# Working through a minibinder interface with ComK

The starting design is a 70-residue helical minibinder aimed at competence protein ComK from Mesobacillus maritimus. All structures and binding effects here are model predictions, not experimental findings.

Target: MVILQRYIIKGNMRYMVGLSRGTRCYTLVSEGKREFLVQQTPEKIIEETCSYFGFDFQGALKAAGKILENDKLGAFLVDPNDTICLFSSKSPLRSDSYFINVQHVHFLEETGCETKVVFNTGQMVTIPTRKVHLLARNNAAKKLRRVLLERNSSNESFFNRSYSEYHFCRETGKYMLKEDEFDNN

Starting design: NEDDEDDAGELLSEEFLASAPGQKVYQDFKRELRRIIEENGSISARAARRLTRKYIRKMFKAMRKWRAAQ

The predicted pose of the binder on its target:
Amino acid sequence: MVILQRYIIKGNMRYMVGLSRGTRCYTLVSEGKREFLVQQTPEKIIEETCSYFGFDFQGALKAAGKILENDKLGAFLVDPNDTICLFSSKSPLRSDSYFINVQHVHFLEETGCETKVVFNTGQMVTIPTRKVHLLARNNAAKKLRRVLLERNSSNESFFNRSYSEYHFCRETGKYMLKEDEFDNN
Amino acid sequence: NEDDEDDAGELLSEEFLASAPGQKVYQDFKRELRRIIEENGSISARAARRLTRKYIRKMFKAMRKWRAAQ
């Protein structure tokens, strides 16, 4: 298994969880069709991801608390460009929490005192927490992501009005000058 | 600590967008978009989205300065 020294969270990351080996903490990452270890705590990975995008983890938690009107739901943004939101099985500051990308969750299934998270691909992970708690956090992350997508769309729409001055060619995926600017100018 | 309300999750205020500094950033965006299309003949949708995101970041930076000056 490959061990990375650092990791910036990508959109195809499904979940990650901290693993302790003696005095060192590693993070197991499930990303796409592979699993690998990172020689960092989950908190460090999240901090570096947030920093990579120009904000800090504590700010992300605070912003999520404002949007959700509840700061104890363990949901937060890590990537504002692709709107990657995670939720945690325990406190987001604990290294033994699972951190789950809400975008990939299909449903949750109760299994005794644990919860099986079923992802859209059919991949699964069983998490040692009760379904009622994890479901609340999953729902919080869904709401957070929806609000952030709506806000991103609003900010972009202000700029997108300028593109109406141009012709969009669906075949090439490009904007260009409108034909009448050539014919009449 | 709300002093560093990052671009993540924030809306551009209508008051700022109507302000002189907000309009300057918007006009700079329009000029740059036109220049790229005239120089290259076109701009891909992906490159246009990157340009829009760049200017959204400039808008938030300018809005924070404008708020601090109020």

The binder's first helix and following loop lie along the target's F55, R151 and N155. Its third and fourth helices meet the target's F158, F159, Y163 and Y166, and the loop between them pairs with a target strand at Y175. Each mutant is compared with the working design, the best so far, which is initially this one.

## The first helix, its loop and the aromatic face

Binder G9 makes a backbone hydrogen bond to target R151, while binder Y26 rests on target F158 and F159, and binder L33 on target Y163 and Y166. Does binding rise after G9Y+Y26V+L33K?

Prediction: No, it falls sharply. The binder adopts another pose, with Y9 against the target's T23, R24, C25 and T41. Shrinking one aromatic-facing residue and charging another may undo the original fit, but no change is isolated.

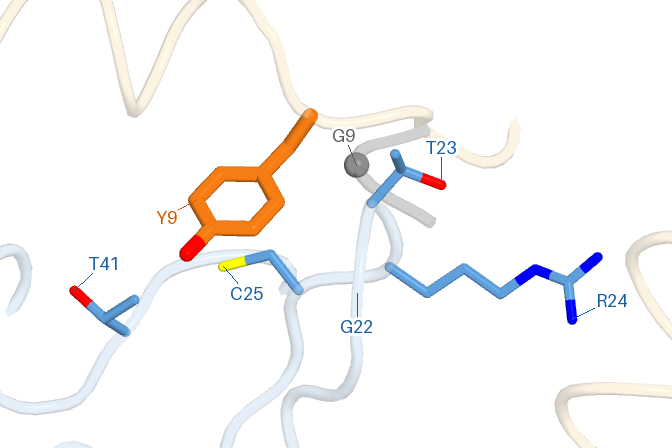
G9Y near target T23, R24, C25 and T41, with the old binder overlaid on the new pose (old side chain gray, new orange, target blue). Only one of the repeated predictions is pictured each time, with dashes for its possible hydrogen bonds; the description keeps to bonds found in a majority of the models.

Binder E10, in the loop, holds target N155 through its backbone only. Does binding drop with E10L?

Prediction: No, it climbs greatly, and this becomes the working design. Leucine keeps the backbone bond and settles against the target's L77, P80 and L148. This nonpolar patch probably suits it much better than a carboxylate.

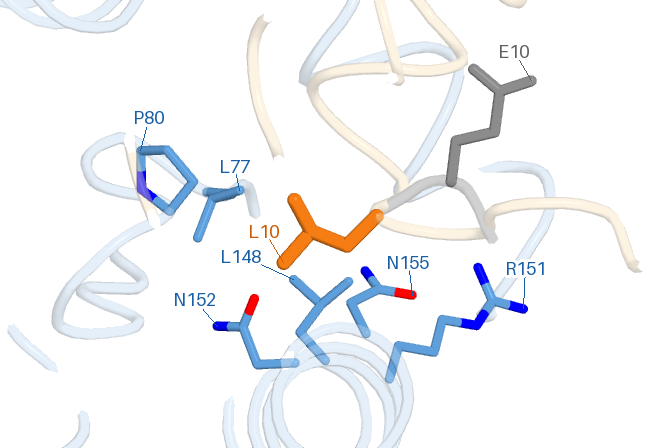
E10L beside target L77, P80, L148 and N155.

Binder A8 touches target F55 and A60. In the fourth helix, A48 meets target Y163 and Y175, and I56 meets target N155, E156 and F159. Is the effect of A8D+A48L+I56T on affinity positive, negative or null?

Prediction: Strongly negative. D8 leaves its nonpolar neighbors and forms a salt bridge with target R151. L48 stays on both tyrosines but loses a backbone bond, and T56 only grazes the target. Lost nonpolar packing may outweigh the new ion pair.

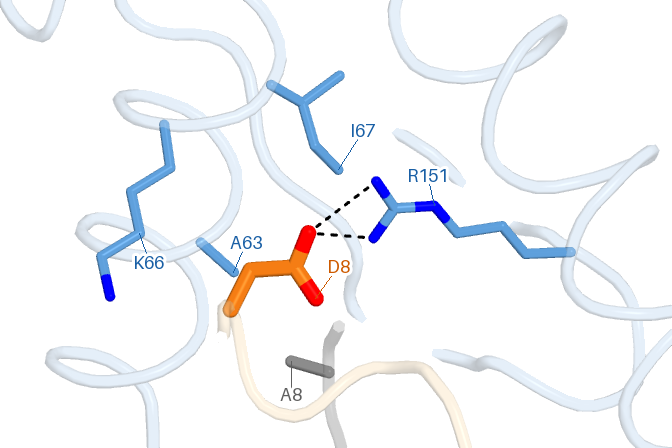
A8D with target A63, K66, I67 and R151, the old binder overlaid on the new pose.

Binder D4 lies on target F55, near the like-charged D56. Binder L10 covers the nonpolar patch, and I56 still touches target N155, E156 and F159. How would you describe the impact of D4F+L10R+I56V?

Prediction: Positive, and all three changes enter the working design. F4 lies along the target's G54, F55 and D56 without the charge repulsion. R10 keeps the patch contacts, presumably through its long aliphatic stem, and adds a hydrogen bond to target N152. V56 retains target N155 and F159. The gain belongs to the set.

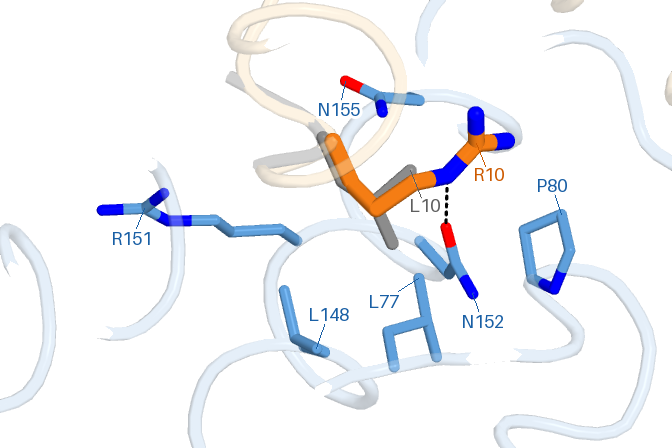
L10R among target L77, P80, L148 and N152.

## The third helix and the N-terminal contacts

Binder R34 leans on target Y166 and forms a salt bridge with E181. Is binding impaired by R34M?

Prediction: No, it is preserved, and the working design keeps R34. Methionine stays on target Y166 and reaches L177, so added packing may offset the lost salt bridge.

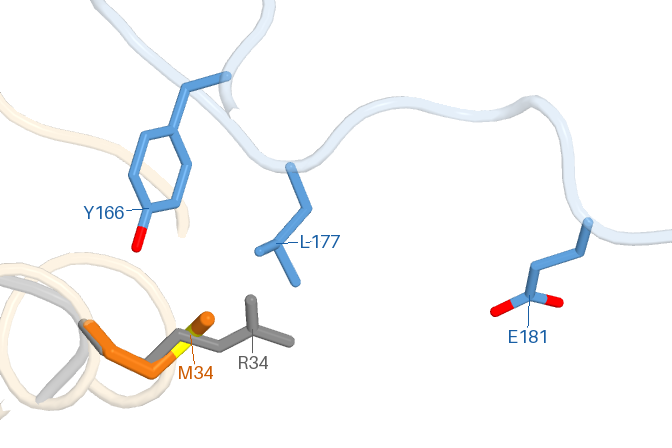
R34M beside target Y166, L177 and E181.

Binder A8 sits on target F55 and A60, G9 bonds to target R151, and R10 spans the nonpolar patch. Is A8D+G9D+R10E worse at binding than the working design?

Prediction: Yes, far worse. Neither aspartate finds a lasting partner, and E10 leaves the patch for a salt bridge with target R151. More acid in an already acidic segment seems a poor trade for nonpolar contact.

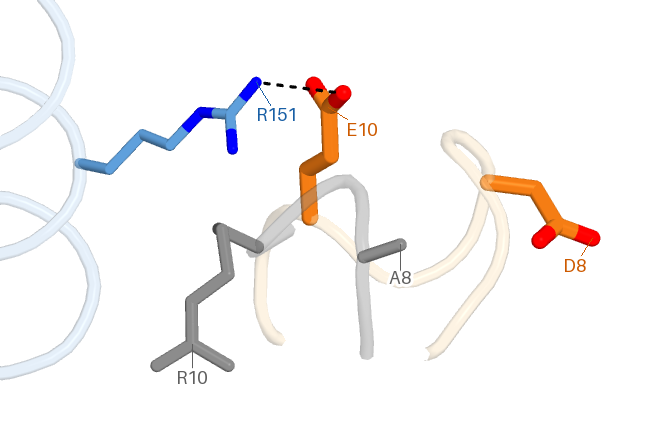
R10E and A8D with target R151, the old binder overlaid on the new pose.

Besides A8 on target F55 and A60, consider binder L12 on target N155 and binder F29 on target F159 and Y163. Does binding rise after A8L+L12A+F29V?

Prediction: No, it falls steeply. L8 extends to target A63 and L77, while R10 loses L77 and P80. A12 offers only a backbone bond, and V29 no longer reaches target Y163. L8 may crowd out R10, though either smaller side chain could also be responsible.

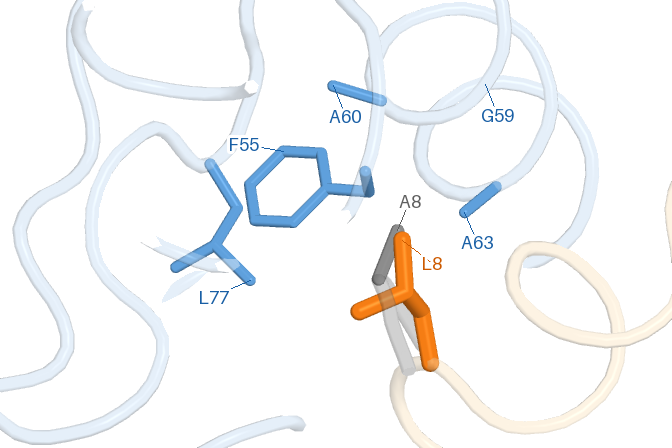
A8L among target F55, A60, A63 and L77.

Binder F29 rests against target F159 and Y163. Does binding drop with F29Y?

Prediction: No, it holds steady, and F29 stays. Tyrosine keeps target F159 but loses Y163, suggesting that this second contact is dispensable while a ring remains.

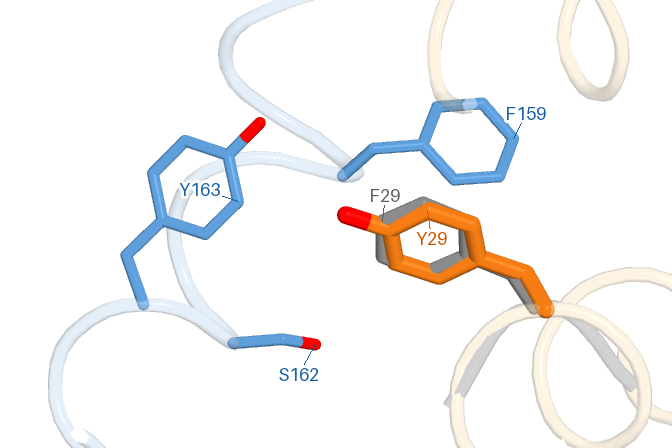
F29Y near target F159, S162 and Y163.

## The strand pairing

Binder I43 lies on target Y175, and their backbones share a hydrogen bond. Is the effect of I43N positive, negative or null?

Prediction: Strongly negative. N43 keeps no stable contact, not even the backbone bond. Isoleucine's branched, nonpolar side chain probably holds the loop in position to pair with the strand.

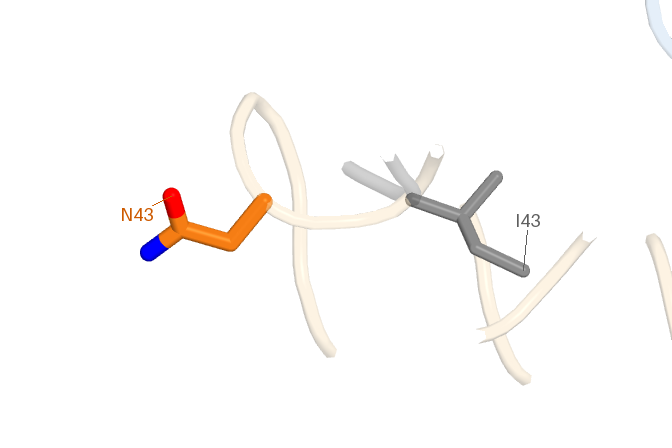
I43N, with the old binder overlaid on the new pose and no target residue near enough to draw.

## Around the nonpolar patch and the fourth helix

Binder A8 tucks its methyl group against target F55 and A60. How would you describe the impact of A8D alone?

Prediction: Negative, by a wide margin. D8 has no steady partner, and R10 loses its bond to target N152. A carboxylate is likely costly to bury here, which could also explain both earlier mutants containing it.

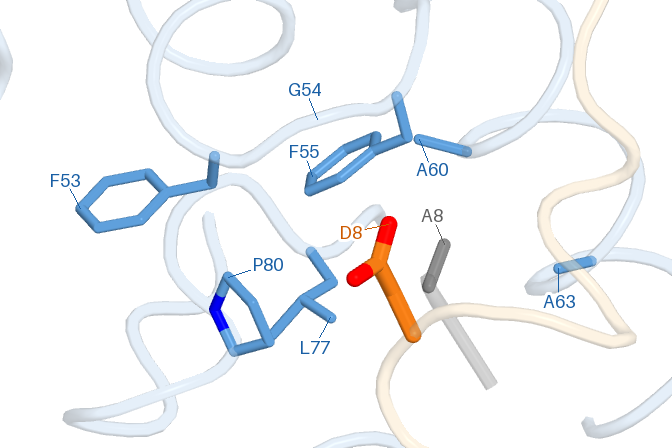
A8D near target F55, A60, A63 and L77.

Binder R10 covers target L77, P80 and L148 and bonds to N152. Is binding impaired by R10E alone?

Prediction: Yes, severely. Only the backbone bond to target N155 survives, and binder A8 comes off target F55 and A60. As in the starting design, glutamate seems unable to use the patch.

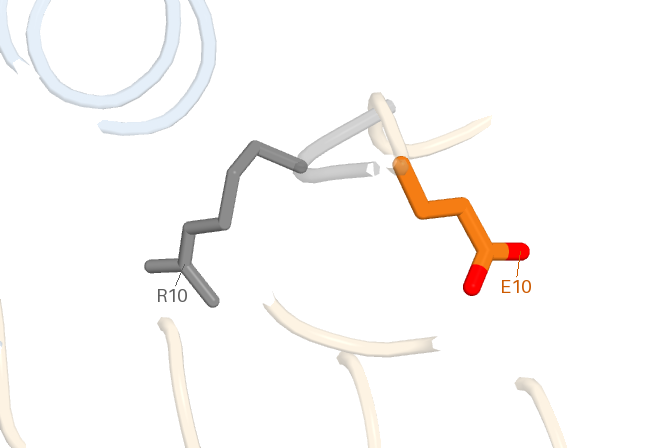
R10E, with the old binder overlaid on the new pose and no target residue within drawing range.

Binder A45 pairs its backbone with target G173, V56 touches target N155 and F159, and R64 just brushes target G54. Is A45R+V56I+R64S worse than the working design?

Prediction: No, they are comparable, and nothing is carried forward. R45 keeps the backbone bond and adds target F168, I56 regains target E156, and S64 makes no regular contact. These positions appear tolerant, although opposing effects could cancel.

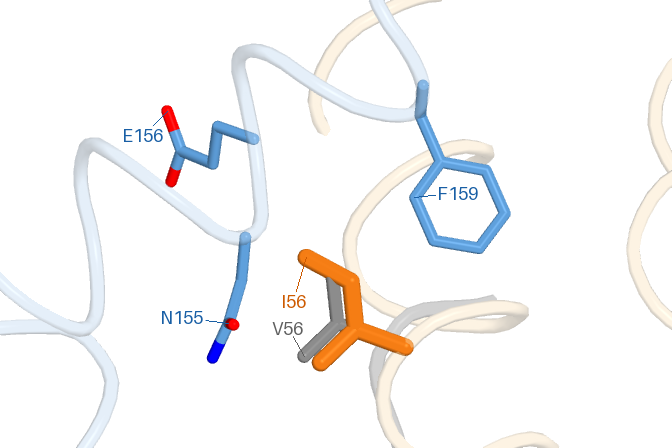
V56I against target N155, E156 and F159.

Binder E2 has no steady partner, R10 occupies the patch, and T52 touches target E156 and F159 while bonding to Y163. Does binding rise after E2R+R10N+T52N?

Prediction: No, it falls a long way. R2 stays unengaged and N52 retains the bond to target Y163, but N10 keeps only its backbone bond. The vacated patch is a plausible cause, though this mutant does not isolate it.

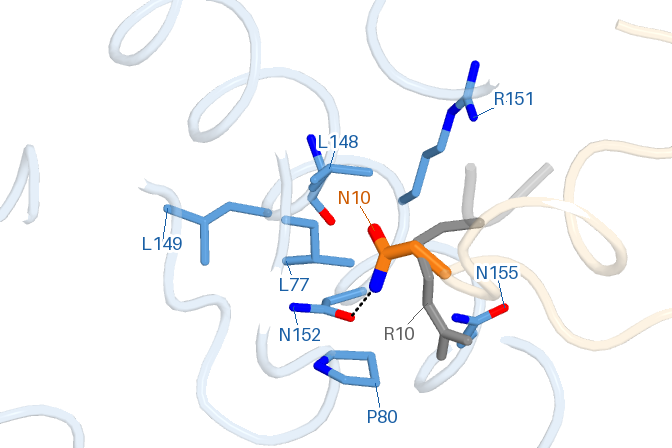
R10N near target L77, P80, L148 and N155.

Binder A8 rests on target F55 and A60, S42 touches target K174, and S44 skims target G173 and K174. Does binding drop with A8H+S42T+S44A?

Prediction: Yes, it drops. H8 keeps alanine's partners, adds target G59 and bonds to the backbone of target D56. T42 adds target M176, and A44 remains peripheral. Binder E5 loses target K62 and A63, so the larger H8 may nudge the first helix, but the cause is uncertain.

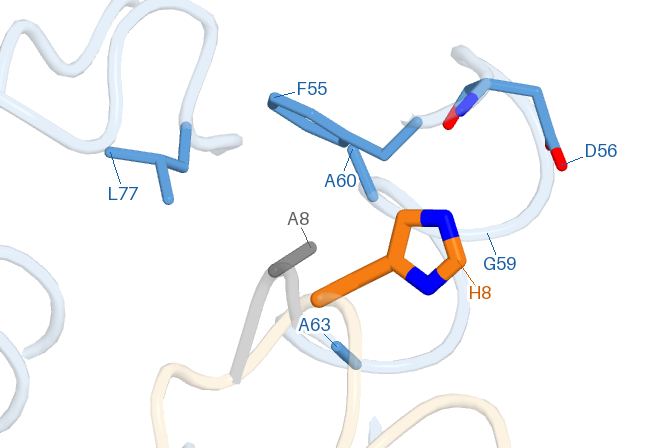
A8H among target F55, D56, G59 and A60.

Binder R10 reaches target L77, P80, L148 and N152. Is the effect of R10Y positive, negative or null?

Prediction: Strongly negative. Tyrosine touches the target's P80, L148, R151 and N152 and bonds to the P80 backbone, yet misses L77. A rigid ring may fit less well than the aliphatic chains of leucine and arginine, which both reach L77.

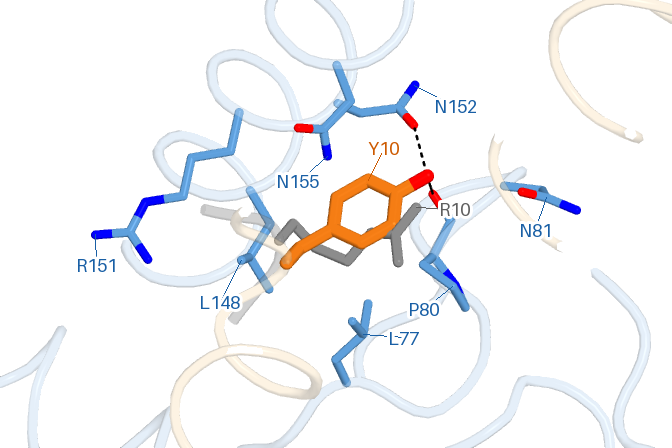
R10Y near target L77, P80, L148, R151 and N152.

Binder F60, in the fourth helix, makes only glancing contact with target N155. How would you describe the impact of F60R?

Prediction: Negative, and greatly so. R60 bonds to target N152 and the P80 backbone, while binder F4 slips off target F55 and D56. The new arginine may intrude on R10's site, or phenylalanine may support the binder's own fold. The contacts do not settle this.

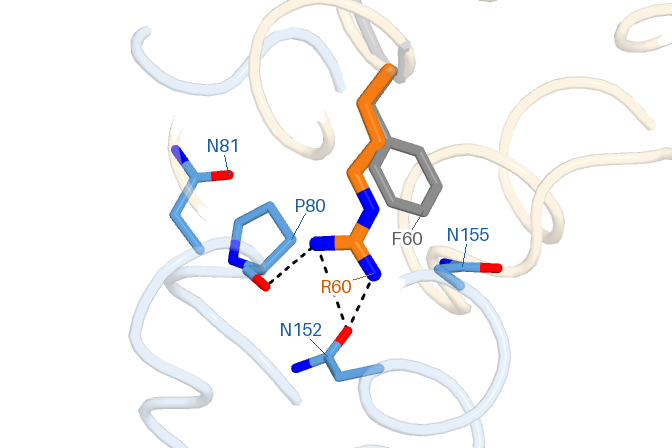
F60R beside target P80, N81, N152 and N155.

## What ComK wants from a binder

The best design carries D4F+E10R+I56V relative to the start and is predicted to bind far better, with a confidently modelled interface.

Final design: NEDFEDDAGRLLSEEFLASAPGQKVYQDFKRELRRIIEENGSISARAARRLTRKYVRKMFKAMRKWRAAQ

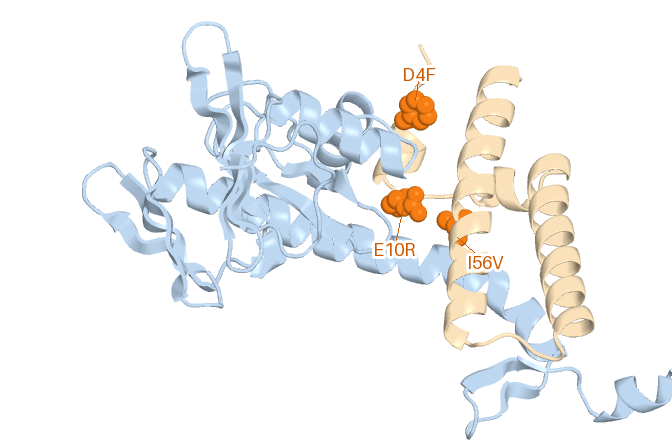
The final complex, with the target pale blue, the binder pale orange and side chains that differ from the start as orange spheres.

The predictions favor leucine or arginine at binder position 10, covering the target's L77, P80 and L148. They favor a small nonpolar residue at binder position 8 and isoleucine at 43, against target Y175. Phenylalanine suits binder position 4, though it is tested only alongside other changes, and is best retained at 60.

Binder Y26, F29, L33 and I37 supply aromatic and aliphatic packing along the target's F158, F159, Y163 and Y166. The models tolerate tyrosine at binder position 29, methionine at 34, and valine or isoleucine at 56.

The predictions disfavor acids at binder positions 8 and 10, tyrosine at 10, asparagine at 43 and arginine at 60. Mutants with a bulkier residue at 8 also fare worse, though always alongside other changes. Added hydrogen bonds or salt bridges seldom appear to compensate for disturbed nonpolar packing.